Mutational analysis of a nanobody designed against a SpoVT-AbrB domain protein

The target was a SpoVT-AbrB domain-containing protein from Thermoprotei. The site lay mainly on loops and strands, where a pair of aspartates bordered a hydrophobic patch of methionine, valine and tryptophan.

Target sequence: MTRRVEKRLRIRRTSVVPPGQVRLNPKTIKYLKLDDKVEIVIAGKKRLILKVLSMDDIPENEVWGNEKEMREYGIADYTIATCRAPLKSHEVTKREA

Starting nanobody: QVQLQESGGGLVQAGGSLRLSCAVSGISISLYSMYWYRQAPGKQRELVAIIQKNGTTLYADSAKGRFTISRDNTKNTVYLQMDNLKPEDTAVYYCNARRGLANYWGQGTQVTVSS

In silico complex, binder last:
Amino acid sequence: MTRRVEKRLRIRRTSVVPPGQVRLNPKTIKYLKLDDKVEIVIAGKKRLILKVLSMDDIPENEVWGNEKEMREYGIADYTIATCRAPLKSHEVTKREA
Amino acid sequence: QVQLQESGGGLVQAGGSLRLSCAVSGISISLYSMYWYRQAPGKQRELVAIIQKNGTTLYADSAKGRFTISRDNTKNTVYLQMDNLKPEDTAVYYCNARRGLANYWGQGTQVTVSS
């Protein structure tokens, strides 16, 4: 396991994004080398692992999350978070490839 | 110059329907993701519906099952069909077009739903 690619993104809260997932620009998904999930780290608060889906034309520096879910986590709109691919639980699978 | 012009608002009884239109000039909407927002008096503007370039739609909880966003690229126009309207749908409705850094807004159209 080596260092993960990371990017600081601004969280936007909206009800158009269902709970349990976030939406990212396709270019950001490619840059972070994401599969189906993203790890979101908020300094001094928490670390979340959520399903990621693309959404065209949202700003590359934003990650859109569910309004109620983010509020329950205590995450204010416009909060800056570090986003990266989660550590793979199948390190054995990676070695086999 | 880019212009987004909303129309179709007005006064309607609860349970009724309205169809909003957003006529766009200066850009081709086929290259943009198109959005409807609304803002009620004393409230923050909220996202209501999205139609992405590929035709995929997303709806706020308040709109699901009642509102339908659509586009007609040949008329360069985006629509919001609003059915089973409720008094809490009363707001100014805004059309928004986004592509990369481009971010264009219309002037809004008033929708008022009476009980």
């Amino acid at each position: 396991m080596t260092r993960r690619v990371e990017k600081r993104l601004r969280i936007r809260r909206t009800s158009v994004v269902p709970p349990g997932q976030v939406r990212l620009n396709p270019k950001t998904i490619k840059y972070l080398k994401l599969d189906d999930k993203v790890e979101i780290v908020i300094a001094g608060k928490k670390r979340l692992i959520l399903k990621v889906l693309s959404m065209d034309d949202i700003p590359e520096n934003e990650v859109w999350g569910n309004e109620k879910e983010m509020r329950e986590y205590g995450i204010a709109d416009y909060t800056i978070a570090t986003c990266r691919a989660p550590l793979k639980s199948h390190e054995v699978t990676k070695r086999e490839a | 110059q880019v212009q987004l012009q909303e129309s179709g608002g007005g006064l309607v009884q609860a349970g009724g329907s309205l169809r909003l239109s957003c006529a766009v000039s200066g850009i081709s909407i086929s290259l943009y993701s198109m959005y409807w927002y609304r803002q009620a008096p004393g409230k923050q503007r909220e996202l209501v519906a999205i139609i992405q370039k590929n035709g995929t739609t997303l709806y706020a909880d308040s709109a699901k099952g009642r509102f339908t966003i659509s586009r007609d690229n040949t008329k360069n126009t985006v629509y919001l069909q609003m059915d089973n309207l409720k008094p809490e749908d009363t707001a100014v409705y805004y059309c928004n077009a986004r592509r990369g850094l481009a971010n264009y807004w219309g002037q809004g159209t008033q929708v008022t739903v009476s009980s």

All structures and interface effects were computed, not measured. Residues were numbered sequentially along each chain, without an antibody scheme, and each round was compared with the parent, the best design up to that point.

In the starting model, the nanobody's Ser33 hydrogen-bonded to target Asp57, Lys53 formed a salt bridge with the same residue, and Gln52 bonded to the backbone of Asp56. Nanobody Ile50 and Gln52 rested against target Met55, Tyr35 and Leu47 against Trp64, Leu47 also against Val16, and Leu58 against Arg23.

Round 1 changed Tyr32 to Leu in CDR1 and Tyr59 to Phe in CDR2, and predicted binding improved. Tyr32 had only grazed target Asp57, and the leucine made no lasting contact. Phe59 brushed target Ser15 and Val16 as the tyrosine had. These contacts did not explain the gain. Both mutations were carried forward.

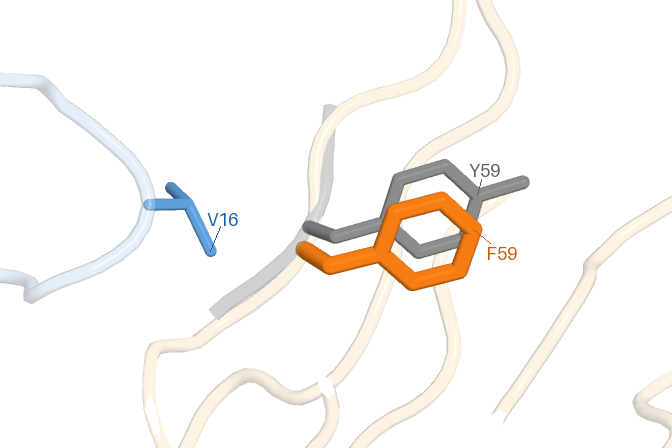
Tyr59 to Phe near target Val16, with the old side chain in gray, the new one in orange and the target in blue. Only one of the repeated predictions is pictured each time, with dashes for its possible hydrogen bonds; the description keeps to bonds found in a majority of the models.

Round 2 combined Ser33 to Arg and Tyr35 to His in CDR1 with Lys53 to Asn in CDR2. Predicted binding was greatly reduced, and the variant could not be placed reliably. In the parent, Ser33 and Lys53 held target Asp57, while Tyr35 lay against Trp64 and hydrogen-bonded to the Asp56 backbone. Neutral asparagine cannot form a salt bridge, and the shorter histidine may have missed both partners of Tyr35.

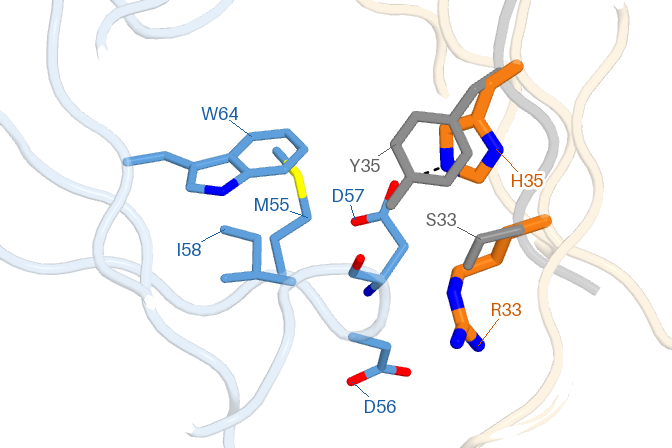
Ser33 to Arg and Tyr35 to His beside target Asp56, Asp57 and Trp64.

Round 3 introduced Leu31 to Ala in CDR1 with Gln52 to Glu, Leu58 to Glu and Phe59 to Tyr in CDR2, and ranked far lower than the parent. No dependable complex emerged. A glutamate side chain cannot donate the hydrogen bond that Gln52 made to the target's Asp56 backbone, and the nearby aspartates may have repelled it.

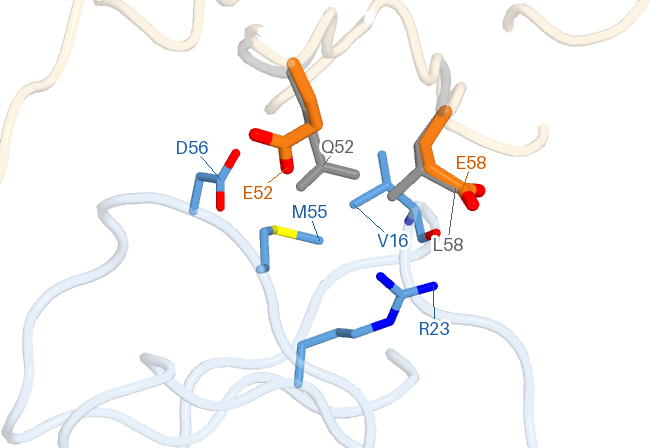
Gln52 to Glu and Leu58 to Glu, laid onto the parent's pose near target Arg23, Met55 and Asp56.

In round 4, Ser33 to Arg, Gln52 to Arg, Lys53 to Asn and, in CDR3, Arg99 to Tyr left predicted binding essentially unchanged. Both new arginines formed salt bridges with target Asp57, whereas Asn53 and Tyr99 had no stable partner. The nanobody shifted: Tyr35 bonded to the target's Asp57 backbone, Gln44 met target Tyr78, and Arg45 made a backbone hydrogen bond with target Arg12. In exchange, Tyr35 left Trp64, Ile50 left Met55 and Gly100 lost its backbone bond to Asp57. Gains and losses apparently cancelled, and the parent was retained.

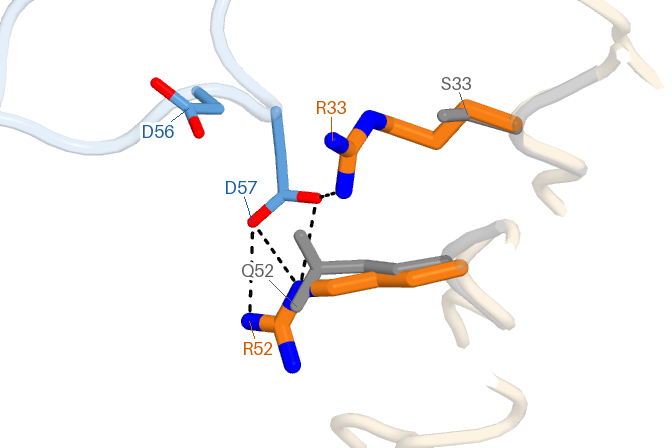
Ser33 to Arg and Gln52 to Arg at target Asp56 and Asp57, with the parent laid onto the new pose.

Round 5 tested Tyr35 to Ala, Leu58 to Thr and Arg99 to Gln. Predicted affinity decreased sharply, and the binding mode became uncertain. Leu58 and Arg99 had touched the target only lightly, so the likeliest cause was removal of the Tyr35 ring and hydroxyl from target Trp64 and Asp56, although that mutation was not tested alone.

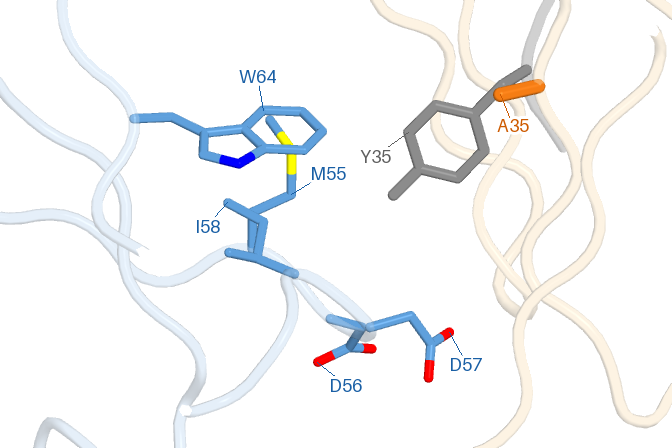
Tyr35 to Ala among target Met55, Asp56, Ile58 and Trp64.

Gln52 to Arg, Leu58 to Gln and the CDR3 mutation Gly100 to Arg, in round 6, were predicted to be highly damaging. Gln52 had bonded to target Asp56, and the Gly100 backbone to Asp57. Arg52 had been tolerated with different companions in round 4, and without a trustworthy model the cause remained open. Adding positive charge near the aspartates was evidently not sufficient.

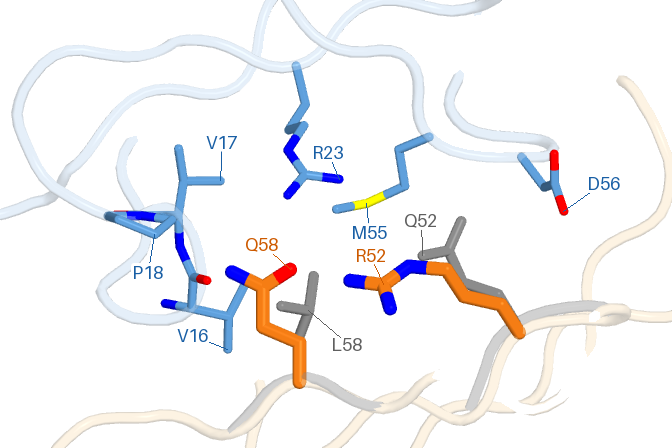
Gln52 to Arg and Leu58 to Gln on the parent's pose, near target Val16, Arg23, Met55 and Asp56.

Round 7 repeated Gln52 to Glu, Leu58 to Glu and Phe59 to Tyr, this time keeping Leu31, and again scored far below the parent with no settled orientation. The loss in round 3 therefore did not require Ala31. Because Tyr59 had been compatible with the starting complex, the glutamates were the stronger suspects.

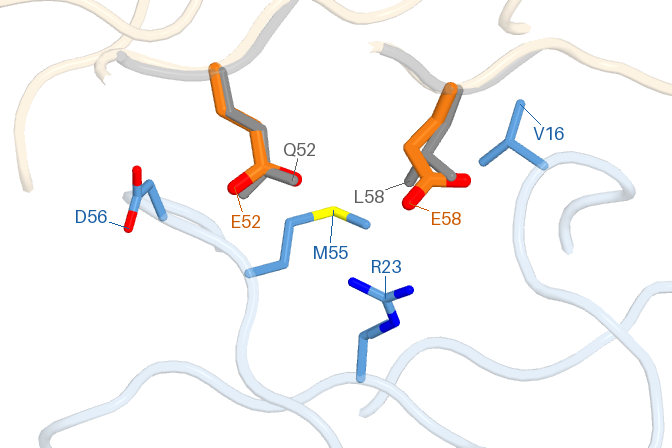
Gln52 to Glu and Leu58 to Glu superimposed on the parent's pose, with target Val16, Arg23, Met55 and Asp56.

Round 8 brought together Tyr35 to Ser, Leu58 to Phe, Phe59 to Ile and, in CDR3, Arg98 to Val. Predicted binding was much reduced, and the interface was poorly defined. Tyr35 and Arg98 had both leaned on target Trp64, so shortening them probably uncovered its indole ring.

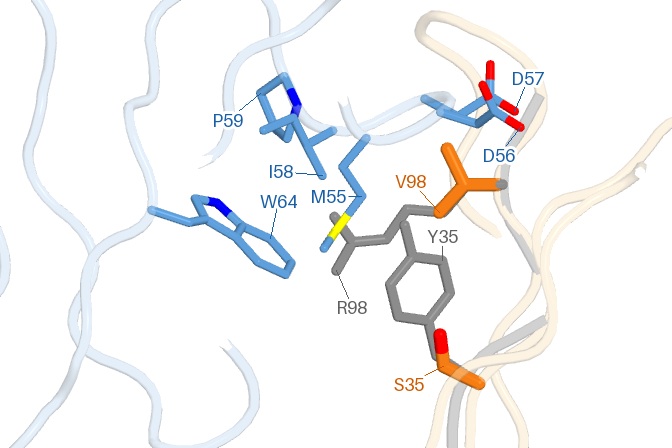
Arg98 to Val and Tyr35 to Ser on the parent's pose, near target Asp56, Pro59 and Trp64.

With Ser33 to Asp and Arg98 to Tyr, round 9 ranked far lower and yielded no credible complex. Aspartate replaced a hydrogen-bond partner of target Asp57 with a like charge, which plausibly repelled it. A rigid tyrosine may also have fitted target Trp64 less well than the flexible arginine.

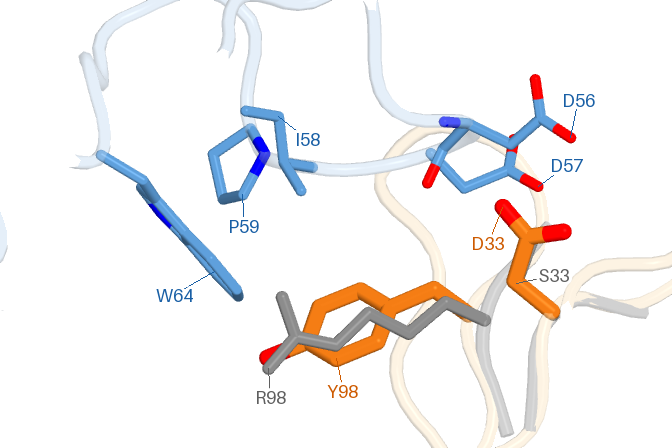
Arg98 to Tyr and Ser33 to Asp on the parent's pose, beside target Asp57 and Trp64.

In round 10, Leu58 to Met, Arg98 to Gln and Gly100 to Asp decreased predicted affinity steeply. The new contacts could not be established. The mutations may have disturbed CDR3, where Arg98 had met target Trp64 and the Gly100 backbone had bonded to Asp57, but their effects were inseparable.

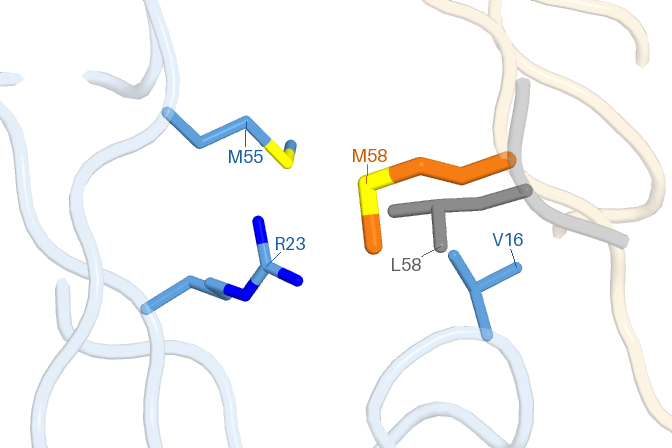
Leu58 to Met near target Val16, Arg23 and Met55.

Round 11 paired Ser33 to Tyr with Gly100 to Asp and scored far below the parent. Both original residues had hydrogen-bonded to target Asp57. The variant's placement was unreliable, but a bulky ring in place of the small serine could have crowded that aspartate.

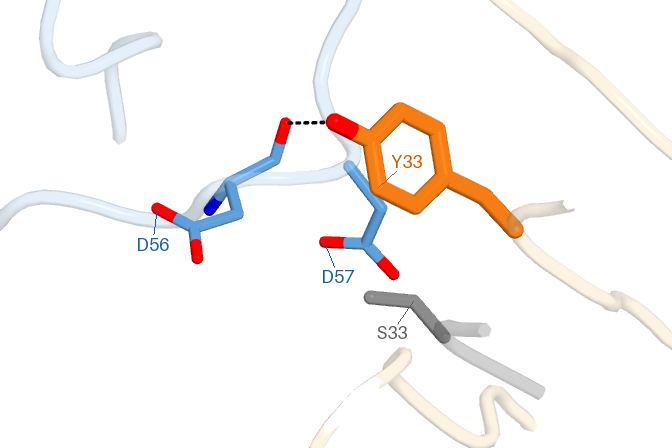
Ser33 to Tyr beside target Asp56 and Asp57.

Round 12 altered CDR2 alone, through Ile50 to Leu, Lys53 to Trp and Phe59 to Leu, and was predicted to be severely damaging. No clear binding mode was found. Tryptophan removed the charge that had paired with target Asp57, and leucine's different branching may have changed the fit against target Met55.

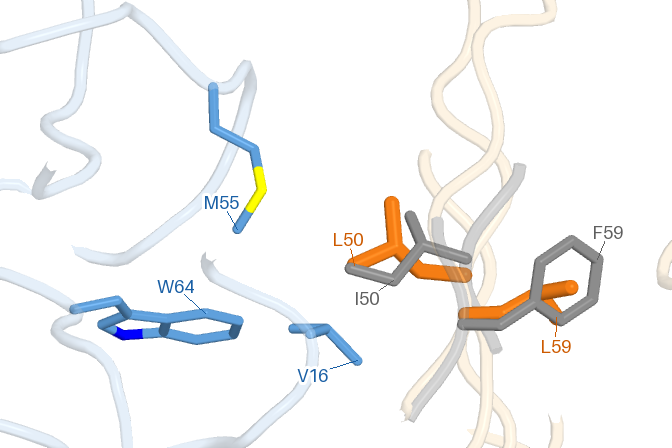
Ile50 to Leu and Phe59 to Leu near target Val16, Met55 and Trp64.

Round 13 made the mutations Ser33 to Trp, Tyr35 to Gly, Gln52 to Tyr and Gly100 to Ser. Predicted binding was greatly reduced, with the complex left unresolved. Every replaced residue had hydrogen-bonded to target Asp56 or Asp57. Large rings at positions 33 and 52 and a gap at 35 probably spoiled the surface that received this loop.

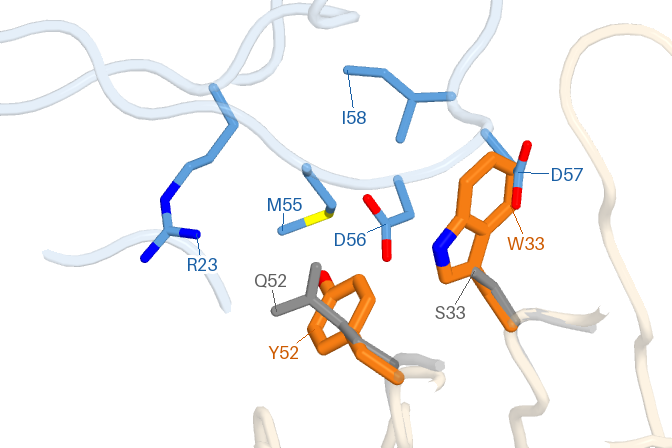
Ser33 to Trp and Gln52 to Tyr on the parent's pose, around target Met55, Asp56 and Asp57.

Ser33 to Gly, Gln52 to Thr and Phe59 to Tyr ranked far lower in round 14, and the nanobody's position was uncertain. Glycine lacked the hydroxyl that had bonded to target Asp57, and threonine was probably too short to reach the Asp56 backbone.

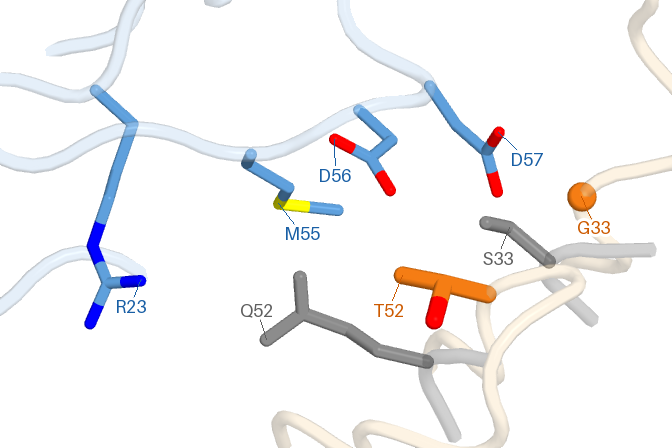
Gln52 to Thr and Ser33 to Gly near target Met55, Asp56 and Asp57.

Round 15 introduced Ser33 to Lys, Phe59 to Leu and Gly100 to Lys, and predicted affinity decreased markedly. Although lysine complements aspartate in charge, no convincing complex formed. The long side chains may have disrupted the close hydrogen bonds that Ser33 and the Gly100 backbone had made with target Asp57.

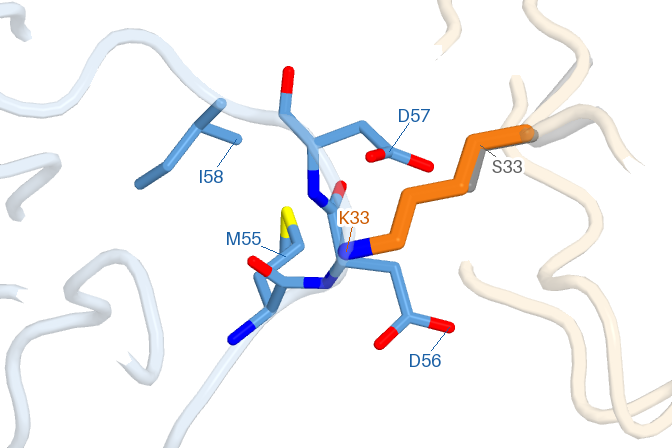
Ser33 to Lys on the parent's pose, beside target Asp56 and Asp57.

Round 16, comprising Ser33 to Gly, Ile50 to His and Leu58 to Ile, scored far below the parent and gave no well-defined interface. The serine hydroxyl facing target Asp57 was again removed, and polar histidine was presumably a poorer neighbor for target Met55 than isoleucine.

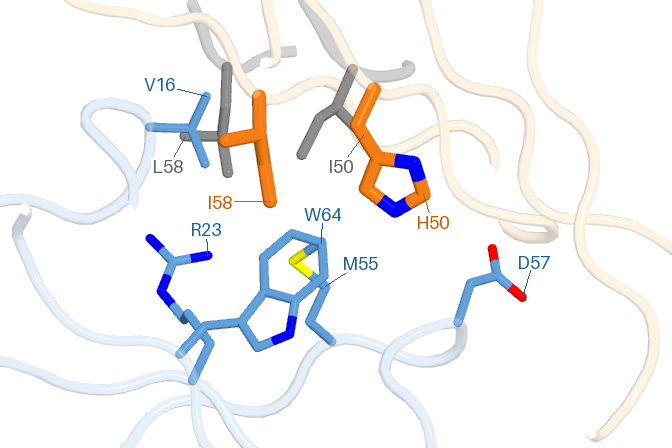
Ile50 to His and Leu58 to Ile near target Val16, Arg23, Met55 and Trp64.

In round 17, Ile50 to Leu, Gln52 to Asn and Gly100 to Ile strongly reduced predicted binding. The model was too uncertain to assign contacts. Asparagine kept the amide but, being one carbon shorter, may have fallen short of target Asp56, while branched isoleucine may have restricted the backbone that bonded to Asp57. The round 1 design remained the parent.

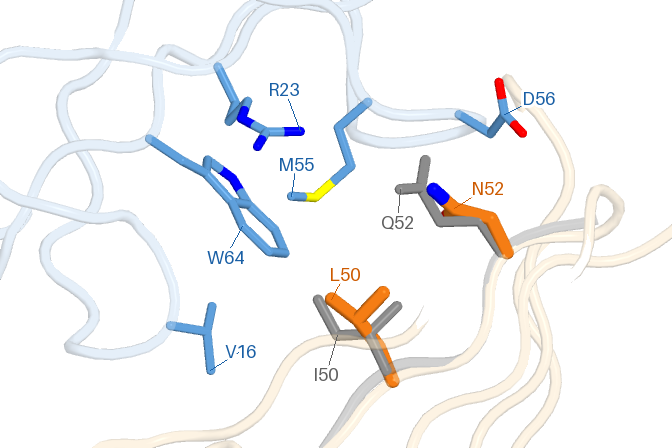
Ile50 to Leu and Gln52 to Asn on the parent's pose, near target Met55, Asp56 and Trp64.

Round 18 combined Ile50 to Val and Lys53 to Arg in CDR2 with Gly100 to Glu and Asn103 to Ser in CDR3. Predicted affinity increased greatly. Where Lys53 had paired with target Asp57 alone, Arg53 formed salt bridges with both Asp56 and Asp57, and it also lay against Asp56 and made a backbone hydrogen bond to it. Val50 preserved the contact with target Met55, Tyr35 gained packing against Met55, and Gln52 against Asp56. Glu100 kept the backbone bond to Asp57 despite its negative charge, and position 103 still had no regular partner. Arginine's broad guanidinium group, able to span neighboring carboxylates, offered the most plausible explanation, although no variant isolated it. This design became the parent.

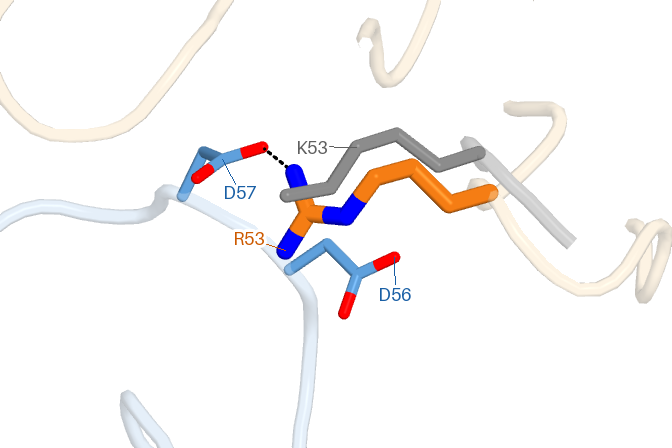
Lys53 to Arg beside target Asp56 and Asp57.

Round 19 changed Ile29 to Val in CDR1, and Leu101 to Ser and Ala102 to Ser in CDR3, a combination predicted to be advantageous. None of these positions engaged the target consistently before or after, but Tyr35 gained a contact with target Ile58. The benefit may have been indirect, through a small adjustment of the nanobody's loops. All three mutations were kept.

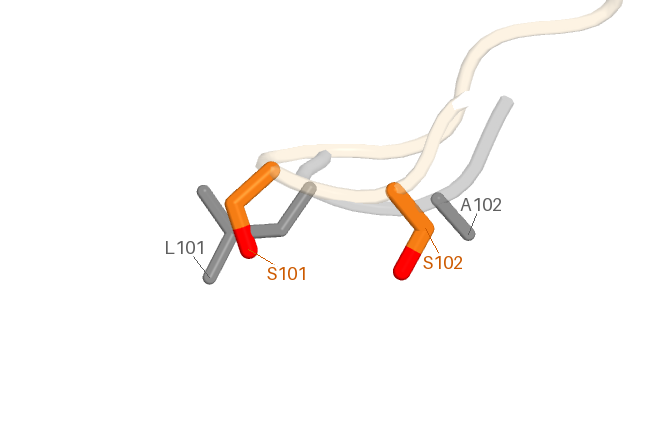
Leu101 to Ser and Ala102 to Ser, with no target residue close enough to be drawn.

The round 19 design was the best overall. It carried the mutations of rounds 1, 18 and 19, ranked far higher than the starting nanobody and had a confidently predicted interface.

Final nanobody: QVQLQESGGGLVQAGGSLRLSCAVSGISVSLLSMYWYRQAPGKQRELVAVIQRNGTTLFADSAKGRFTISRDNTKNTVYLQMDNLKPEDTAVYYCNARRESSSYWGQGTQVTVSS

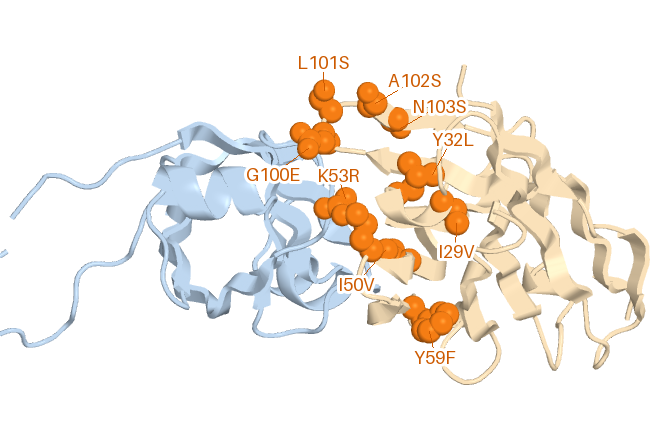
The final complex, with the target in pale blue, the nanobody in pale orange and side chains that differ from the start as orange spheres.

Overall, the predictions favored a binder that surrounded target Asp56 and Asp57 with precisely placed polar groups. These were a small hydroxyl at position 33, a glutamine-length amide at 52, an arginine at 53 reaching both carboxylates, and a backbone hydrogen bond at 100, which glycine and glutamate both supported. Arg98 also lay against Asp57 in the final model. Beside this network, the models favored hydrophobic cover, with Tyr35 on target Met55, Ile58 and Trp64 while bonding to the Asp56 backbone, aliphatic side chains at 50 and 58 on Met55, and framework Leu47 on Val16 and Trp64. Framework Asp61 added a backbone bond with target Ser15.

Because mutations came in groups, the changes to avoid could only be inferred. The predictions disfavored combinations that shortened Tyr35 or Gln52, replaced Arg98, or put acidic residues at 33, 52 or 58. Replacing Ser33 or removing the positive charge at 53 was tolerated only in a shifted pose in which new arginines paired with Asp57. The favored design extended its hold on the acidic loop while keeping the neighboring hydrophobic patch covered.